The target is the recombination enhancement, RecA-dependent nuclease from Pseudomonadota.

Target sequence: MSKAARNHMDKVAQLPCVICLYKLGVETRPVHVHHDTVPADDFAVAALCPEHHQGSTGVHGLHRRAFKAMWRLTDTDLLAMTNRAIAEGR

Starting nanobody, numbered sequentially along the chain: QVQLVESGGGLVQAGGSLRLSCAASGRTPSTWFTAWFRQAPGKEREFVAAVFVFEEPNYADSVKGRFTISRDNAKNTVFLQMNSLKPEDTAVYYCAAVVFYRTSGGASVEMYWGQGTQVTVSS

Computed backbone of the complex, before any changes:
């Protein structure tokens, strides 16, 4: 993992969960750094709280179709929300 | 410390209606009710409907126009009005809720699931 990638993932780890922030209107910390692509890319990561990462309504806890239907979020949306949180100084 | 209790299920003929309720009990001052799911025997749990803070409710394609989700935040209760029921709607219906806990370092989020209520639609 490059120094740039580690710095990026460390920054993402300090963000609030982007689902909580942009869908539920609350800031929750700490987050897991979720790799969003296959194959994994250390720059393609999203900030997700334990519930939205691994919990029963999260990206790994729900069937992919159910997650997308419930949250109206794609993998691209999670990356964009994470980048938005960075840009907004969150 | 949160319990979700679904009610309103039962047996109904095709074309009929049912109204499901999901109420939070216990110490839940900051609970938001977000979704209904359902699971038929031998199938995966599937999304039915969700209500969000900043967006219009979302529905699975199979229930759009027939089901309506709503919430009463004062009563910590979420409802699912089910009209024009079909045999393929037969399932155990579960509610899921977001619970917020304040912590010394901020807030945390947990999801809770009810035990389910059976809906059976006969032809």
């Amino acid at each position: 993992m490059s120094k740039a990638a580690r710095n990026h993932m460390d920054k993402v780890a300090q963000l609030p969960c982007v689902i909580c922030l942009y869908k539920l209107g609350v800031e929750t910390r700490p987050v897991h750094v979720h790799h969003d692509t296959v194959p994994a890319d250390d720059f393609a990561v999203a900030a997700l709280c334990p519930e939205h990462h691994q919990g029963s309504t999260g990206v790994h806890g729900l069937h992919r179709r159910a997650f997308k239907a419930m949250w109206r979020l794609t993998d691209t949306d999670l990356l964009a929300m994470t980048n938005r949180a960075i840009a907004e100084g969150r | 410390q949160v319990q979700l209790v679904e009610s309103g299920g039962g047996l109904v003929q095709a074309g009929g209606s049912l109204r499901l309720s999901c109420a939070a009990s216990g110490r839940t001052p900051s609970t938001w009710f977000t979704a209904w799911f359902r699971q038929a025997p031998g199938k995966e749990r599937e999304f039915v409907a969700a209500v969000f803070v900043f967006e219009e409710p979302n529905y699975a394609d199979s229930v759009k126009g027939r089901f309506t989700i709503s919430r009463d935040n004062a009563k910590n209760t979420v409802f699912l009005q089910m009209n024009s029921l079909k045999p393929e709607d037969t399932a155990v219906y579960y509610c899921a809720a977001v619970v917020f806990y304040r912590t010394s370092g901020g807030a945390s989020v947990e999801m809770y699931w009810g035990q389910g209520t059976q809906v059976t639609v006969s032809s």

Every structure we discuss is computed, and every effect on binding comes from a prediction model's assessment of the interface, with nothing measured.

## Candidate 1: positions 32 and 53

We begin with two substitutions in the nanobody, tryptophan 32 to phenylalanine in CDR1 and valine 53 to tryptophan in CDR2. The candidate ranks worse than the starting design, which remains our template. There, Trp32 has no stable contact and Val53 rests against the target's Leu24. Tryptophan may be too bulky for that spot, but the model cannot place this complex reliably, and we cannot separate the two changes.

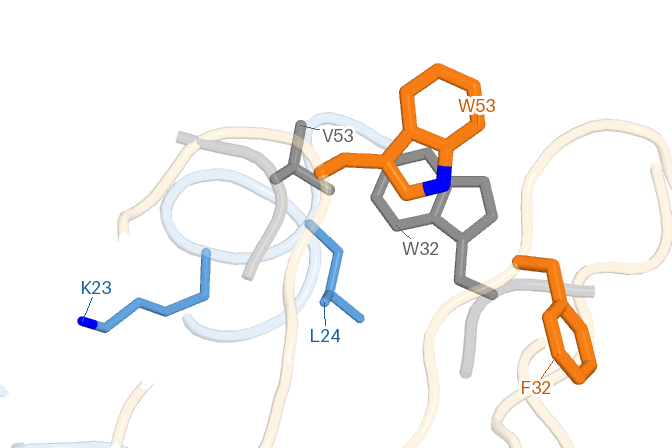
Tryptophan 32 to phenylalanine and valine 53 to tryptophan near target Lys23 and Leu24, with old side chains gray, new ones orange and target residues blue. Only one of the repeated predictions is pictured each time, with dashes for its possible hydrogen bonds; the text goes by what most predictions agree on, which may be fewer bonds.

## Candidate 2: position 111

In CDR3, we take methionine 111 to lysine, and predicted affinity falls sharply. The methionine lies against the target's Glu51 and Thr57. You might expect lysine to pair with that glutamate, yet no dependable binding arrangement emerges. Perhaps a long, charged side chain is hard to accommodate here.

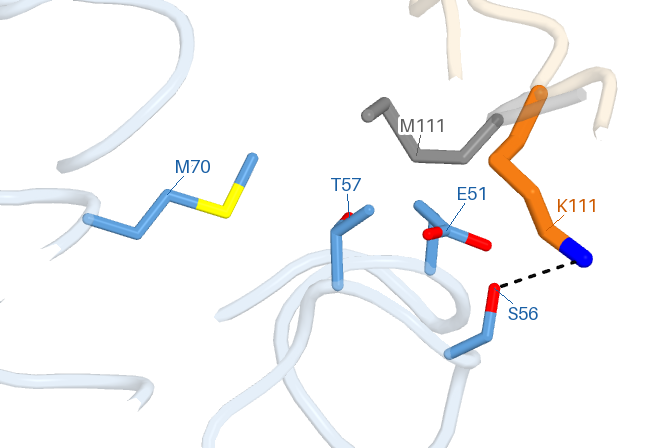
Methionine 111 to lysine, with target Glu51, Ser56, Thr57 and Met70.

## Candidate 3: position 52

Next comes phenylalanine 52 to tyrosine in CDR2, which is predicted to impair binding. The template's ring sits against Trp71, in a target helix. Tyrosine adds only a hydroxyl, yet the placement of the nanobody becomes uncertain. That suggests a snug, nonpolar site with little tolerance for an extra polar group.

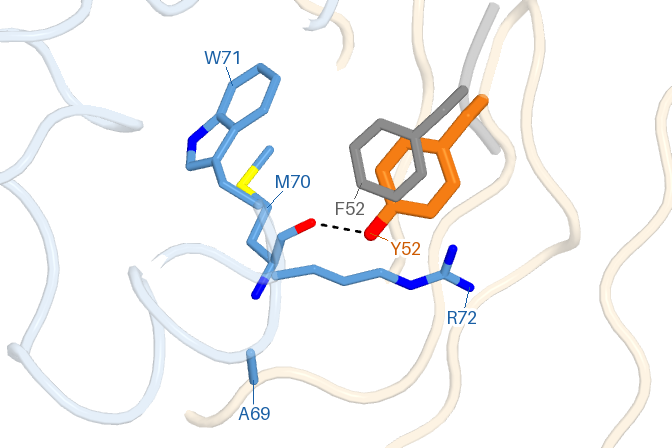
Phenylalanine 52 to tyrosine, beside target Ala69, Met70, Trp71 and Arg72.

## Candidate 4: positions 52 and 55

Now we combine phenylalanine 52 to methionine with glutamate 55 to valine, both in CDR2. The result is a large predicted loss. We give up the aromatic ring against the target's Trp71, along with the carboxylate that forms salt bridges to its Lys23 and Arg72. Either could matter, and the model offers no trustworthy complex to inspect.

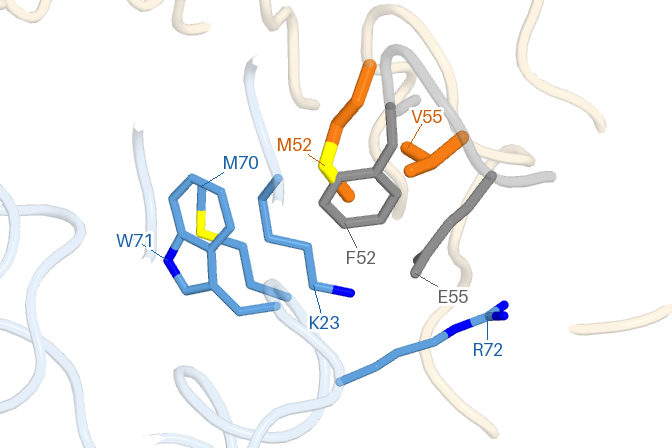
Phenylalanine 52 to methionine and glutamate 55 to valine, with target Lys23, Met70, Trp71 and Arg72.

## Candidate 5: position 54

Staying in CDR2, we change phenylalanine 54 to methionine. The ranking is essentially unchanged, so we keep the template. The ring leans on the target's Gly25, whereas methionine only brushes Leu21, Lys23, Leu24 and Gly25. Apparently this contact does not depend on an aromatic side chain.

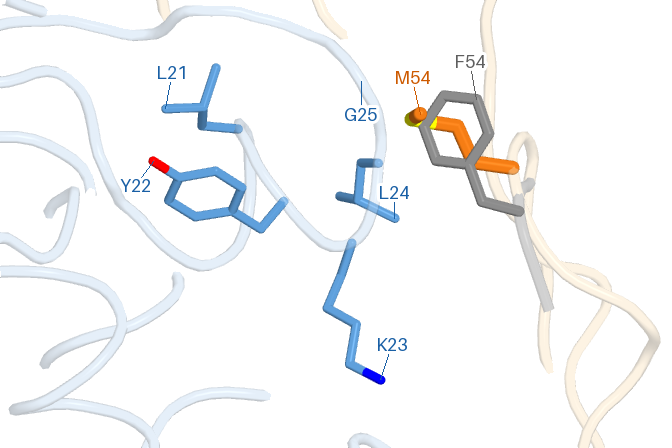
Phenylalanine 54 to methionine, alongside target residues Leu21 through Gly25.

## Candidate 6: position 98

Here we have valine 98 to asparagine in CDR3. Predicted affinity rises, and this becomes the template. Valine merely grazes the target's Leu24, while asparagine forms a hydrogen bond to its His52. A small amide can both donate and accept hydrogen bonds, so it plausibly makes better use of a position within reach of a histidine.

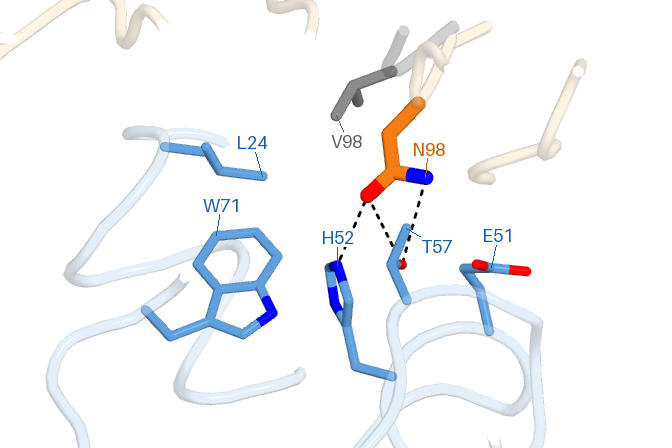
Valine 98 to asparagine, among target Leu24, Glu51, His52, Thr57 and Trp71.

## Candidate 7: positions 31 and 100

Threonine 31 to valine in CDR1 comes together with phenylalanine 100 to leucine in CDR3. The pair is inferior by the score, and we discard it. Thr31 has only glancing contacts, but Phe100 covers the target's Cys20, Leu24, Val26 and Thr28. Neither replacement keeps a lasting contact, although the nanobody's Trp32 now reaches Val26. Losing the broad ring is the likelier cause, though we never see either change alone.

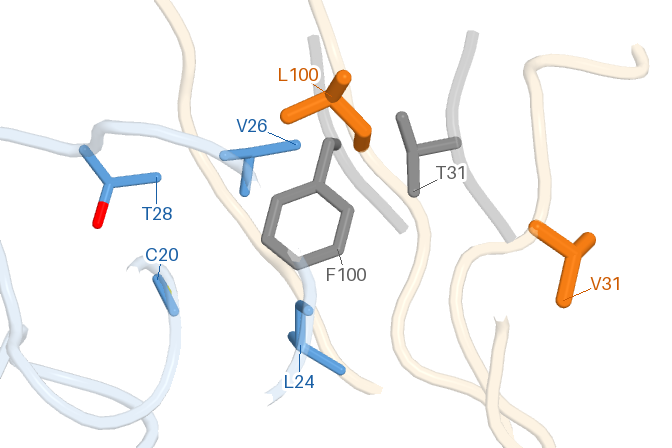
Threonine 31 to valine and phenylalanine 100 to leucine, with target Cys20, Leu24, Val26 and Thr28.

## Candidate 8: position 107

Further along CDR3, alanine 107 to serine gives a predicted gain, and we carry it forward with Asn98. Alanine skims the target loop from Val26 to Arg29, while serine makes a backbone-to-backbone hydrogen bond with Arg29. That bond does not use the hydroxyl, so serine may help by changing how CDR3 sits.

Other contacts shift too. The nanobody's Trp32 settles against target Leu24 and Val26, and its Asn58 replaces its Phe37 against target Met70. The bond from Asn98 to target His52 drops out.

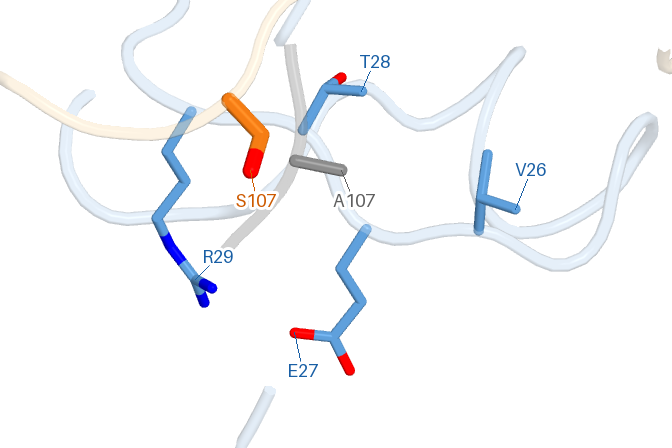
Alanine 107 to serine, next to target Val26, Glu27, Thr28 and Arg29.

## Candidate 9: positions 33 and 100

We try phenylalanine 33 to leucine in CDR1 with phenylalanine 100 to tyrosine. This ranks about level with the template, which stays. Leu33 keeps the target's Met70 and Trp71 but loses Leu24 and Thr57. Tyr100 holds the target's Val26 and adds Thr28, and Ser107 bonds to the backbone of target Glu27. Gains and losses may cancel, or each change may matter little.

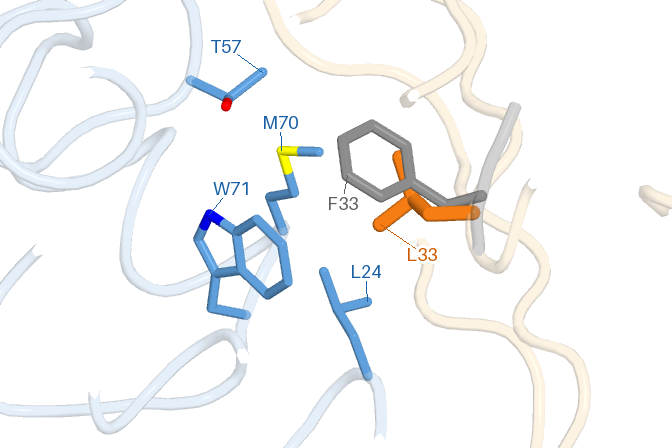
Phenylalanine 33 to leucine, with target Leu24, Thr57, Met70 and Trp71.

## Candidate 10: positions 52 and 107

With phenylalanine 52 to leucine and serine 107 to aspartate, predicted affinity falls. Leucine loses the contact with the target's Trp71 and only grazes Met70 and Arg72. Aspartate loses the backbone bond to the target's Arg29, forms no salt bridge with it, and brings a negative charge near Glu27. Both sites look weakened, so we cannot assign the loss to one.

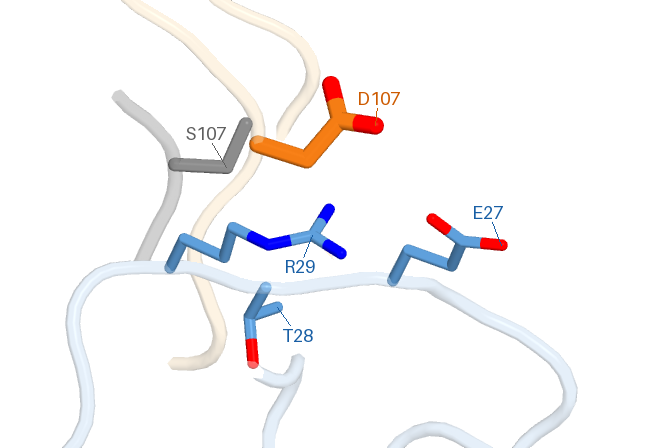
Serine 107 to aspartate, beside target Glu27, Thr28 and Arg29.

## Candidate 11: position 52

Now we take phenylalanine 52 to asparagine on its own. It ranks far worse. The small amide makes no consistent contact where the ring meets the target's Trp71. Elsewhere, the nanobody's Trp32 leaves target Leu24 and Val26, and its Glu55 loses the salt bridge to Lys23. Taken with the tyrosine, methionine and leucine candidates, this suggests the site favors a ring that is both aromatic and wholly nonpolar.

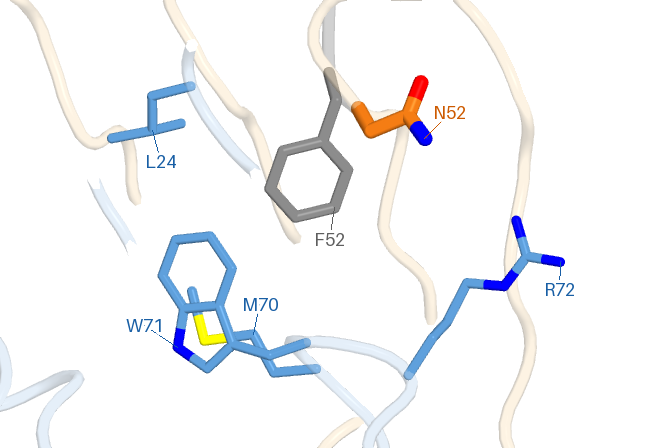
Phenylalanine 52 to asparagine, with target Leu24, Met70, Trp71 and Arg72.

## Candidate 12: positions 33 and 108

This candidate pairs phenylalanine 33 to tyrosine with serine 108 to proline in CDR3. Predicted binding hardly moves, and neither is kept. Tyr33 preserves the ring's contacts and adds hydrogen bonds to the target's His52 and Thr57. Pro108, however, loses serine's light touch on target Thr28, and the neighboring Ser107 and Val109 let go of target Arg29 and Cys20. Proline's rigid backbone may disturb CDR3 enough to offset the new bonds.

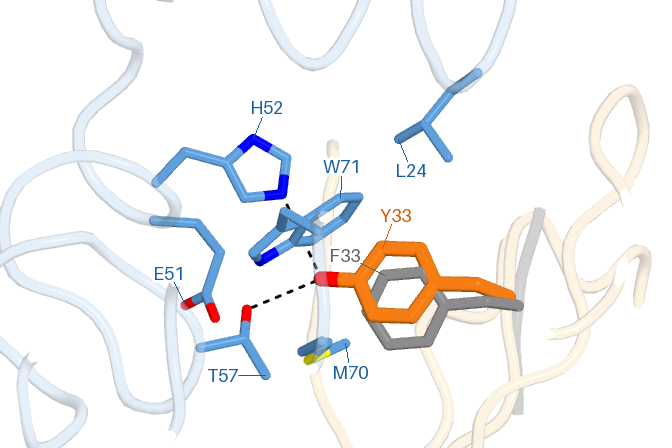
Phenylalanine 33 to tyrosine, among target Leu24, Glu51, His52, Thr57, Met70 and Trp71.

## Candidate 13: position 58

Back in CDR2, asparagine 58 to lysine is predicted to impair binding severely. In the template, asparagine hydrogen-bonds to the target's Met70 backbone and to Arg72, nestling against both residues. Lysine is longer, cannot accept a hydrogen bond with its charged tip, and would put positive charge beside an arginine. That explanation is an inference, since the model finds no convincing placement for this candidate.

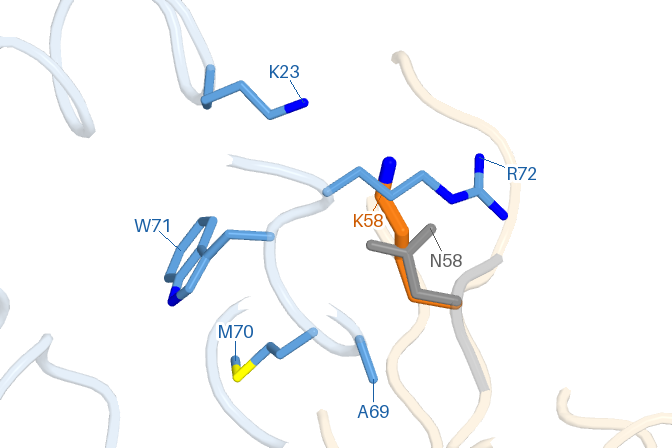
Asparagine 58 to lysine, laid onto the template's pose, with target Lys23, Ala69, Met70, Trp71 and Arg72.

## Candidate 14: position 59

One residue along, tyrosine 59 to lysine produces a predicted loss. Tyrosine only just reaches the target's Ala69, and lysine makes no persistent contact, so the local contacts explain little. The effect may be indirect, because the nanobody's Asn58 eases away from target Met70 and its Trp32 from Leu24 and Val26.

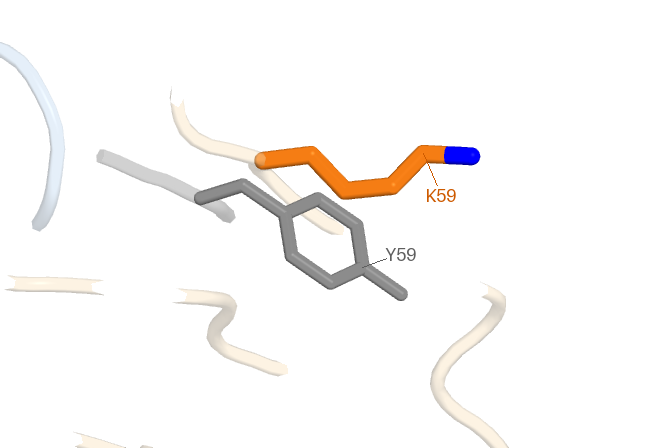
Tyrosine 59 to lysine, with no target residue close enough to be drawn.

## Candidate 15: positions 32 and 100

We now combine tryptophan 32 to leucine with phenylalanine 100 to tyrosine. The candidate is superior by the score, and both join the template. Leucine keeps the contacts with the target's Leu24 and Val26, a natural match of aliphatic side chains. Tyrosine again extends from target Val26 to Thr28. The nanobody's Phe37, Phe52 and Val109 also pick up target Met70, Leu24 and Glu51, respectively.

Recall that Tyr100 brings no net change when paired with Leu33. Its partner may therefore matter, but neither substitution is tested alone.

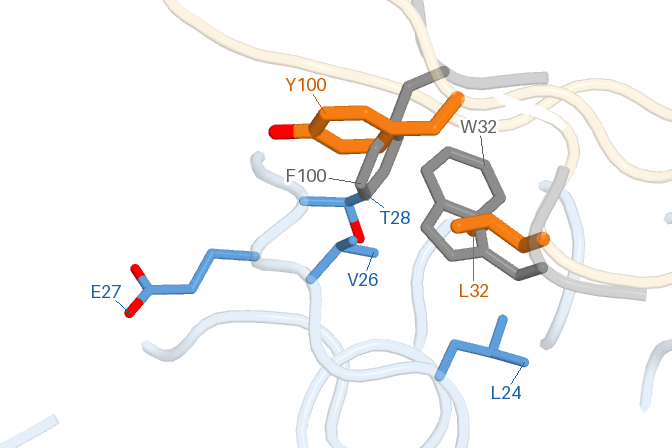
Tryptophan 32 to leucine and phenylalanine 100 to tyrosine, with target Leu24, Val26, Glu27 and Thr28.

## Candidate 16: position 33

Phenylalanine 33 to serine ranks worse than this new template. The ring spans the target's Leu24, Met70 and Trp71, whereas serine manages only a faint contact with Leu24. Candidates carrying leucine or tyrosine here hold their ground, so the likely requirement is enough hydrophobic bulk to reach Met70 and Trp71.

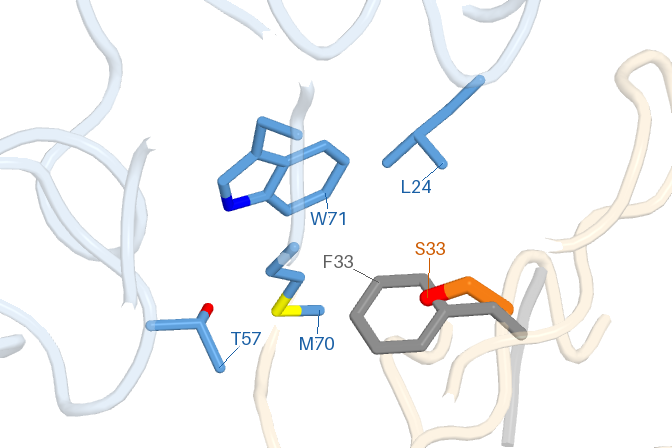
Phenylalanine 33 to serine, with target Leu24, Thr57, Met70 and Trp71.

## Candidate 17: position 111

With methionine 111 to arginine, predicted affinity drops steeply. Yet the contacts look attractive: arginine gives up the target's Thr57 but forms a salt bridge with Glu51 and a hydrogen bond to Ser56. Those bonds do not explain the result. As with lysine, the cost of fitting a long, charged group here and stripping away its water may outweigh any pairing.

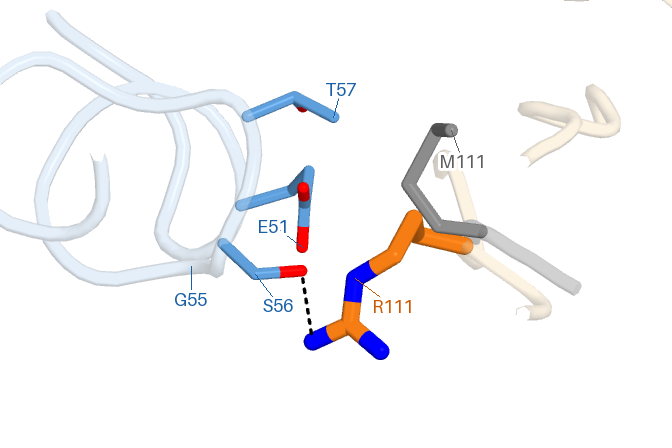
Methionine 111 to arginine, beside target Glu51, Gly55, Ser56 and Thr57.

## Candidate 18: positions 57 and 111

Here we make proline 57 to serine in CDR2 and methionine 111 to alanine. This brings a large predicted gain, and both are kept. Ser57, like proline, only brushes the target's Arg72. Ala111 retains target Glu51 but releases Thr57, which the nanobody's Phe33 now meets in place of Leu24. The framework's Glu44 also reaches target His63, and Phe54 leans on target Gly25.

A smaller residue at 111 may let the surfaces settle together, which would fit the lysine and arginine results. Serine may also relax CDR2, so the credit belongs to the pair.

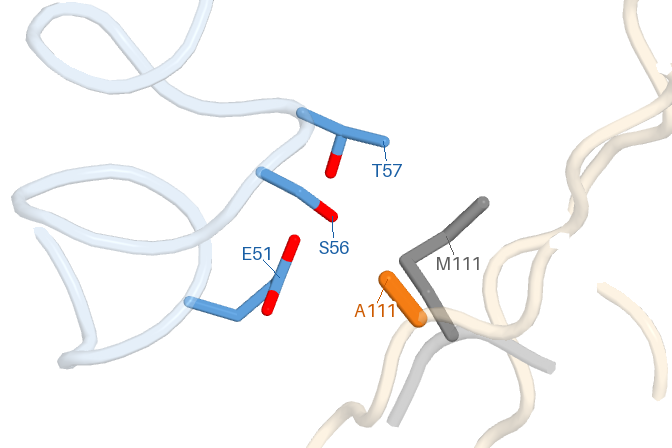
Methionine 111 to alanine, with target Glu51, Ser56 and Thr57.

## What the predictions favor

Candidate 18 is our best design overall. It carries Leu32, Ser57, Asn98, Tyr100, Ser107 and Ala111, ranks far better than the start, and has a confidently predicted interface.

Final nanobody sequence: QVQLVESGGGLVQAGGSLRLSCAASGRTPSTLFTAWFRQAPGKEREFVAAVFVFEESNYADSVKGRFTISRDNAKNTVFLQMNSLKPEDTAVYYCAANVYYRTSGGSSVEAYWGQGTQVTVSS

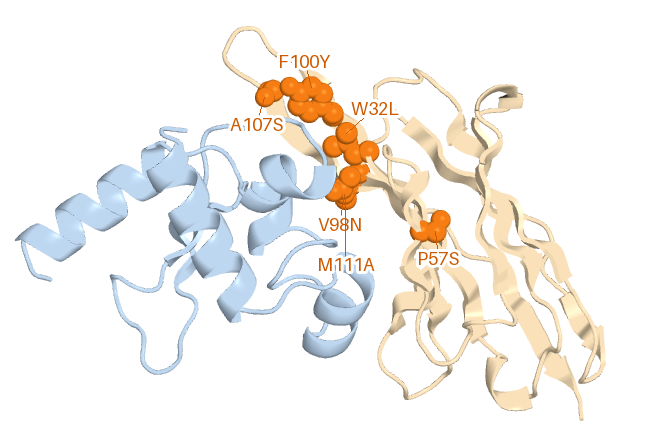
The whole final complex, with the target pale blue, the nanobody pale orange and side chains that differ from the start as orange spheres.

So what does this target want? The predictions favor hydrophobic cover for its Met70 and Trp71, with phenylalanine at nanobody position 52 and a large hydrophobic residue at 33, supported by the framework's Phe37 and Phe47. For the target's stretch from Leu24 to Thr28, they favor leucine at 32 together with an aromatic ring at 100, while 54 also accepts methionine.

The favored polar side chains are small and neutral. In the final model, Asn58 bonds to the target's Met70 backbone and Arg72, Asn98 to its His52 and Thr57, and Ser107 to its Glu27 backbone. Position 111 does best as alanine, alongside serine at 57. Two untested framework residues also make bonds: Glu44 with target His63 and Arg65, and Trp113 with target Ser56. The nanobody's Lys64 remains close to the like charge of target Arg72.

The predictions argue against replacing Phe52, shrinking position 33 to serine, or putting lysine at 58 or 59. They also disfavor lysine or arginine at 111, however inviting the target's Glu51 looks as a partner.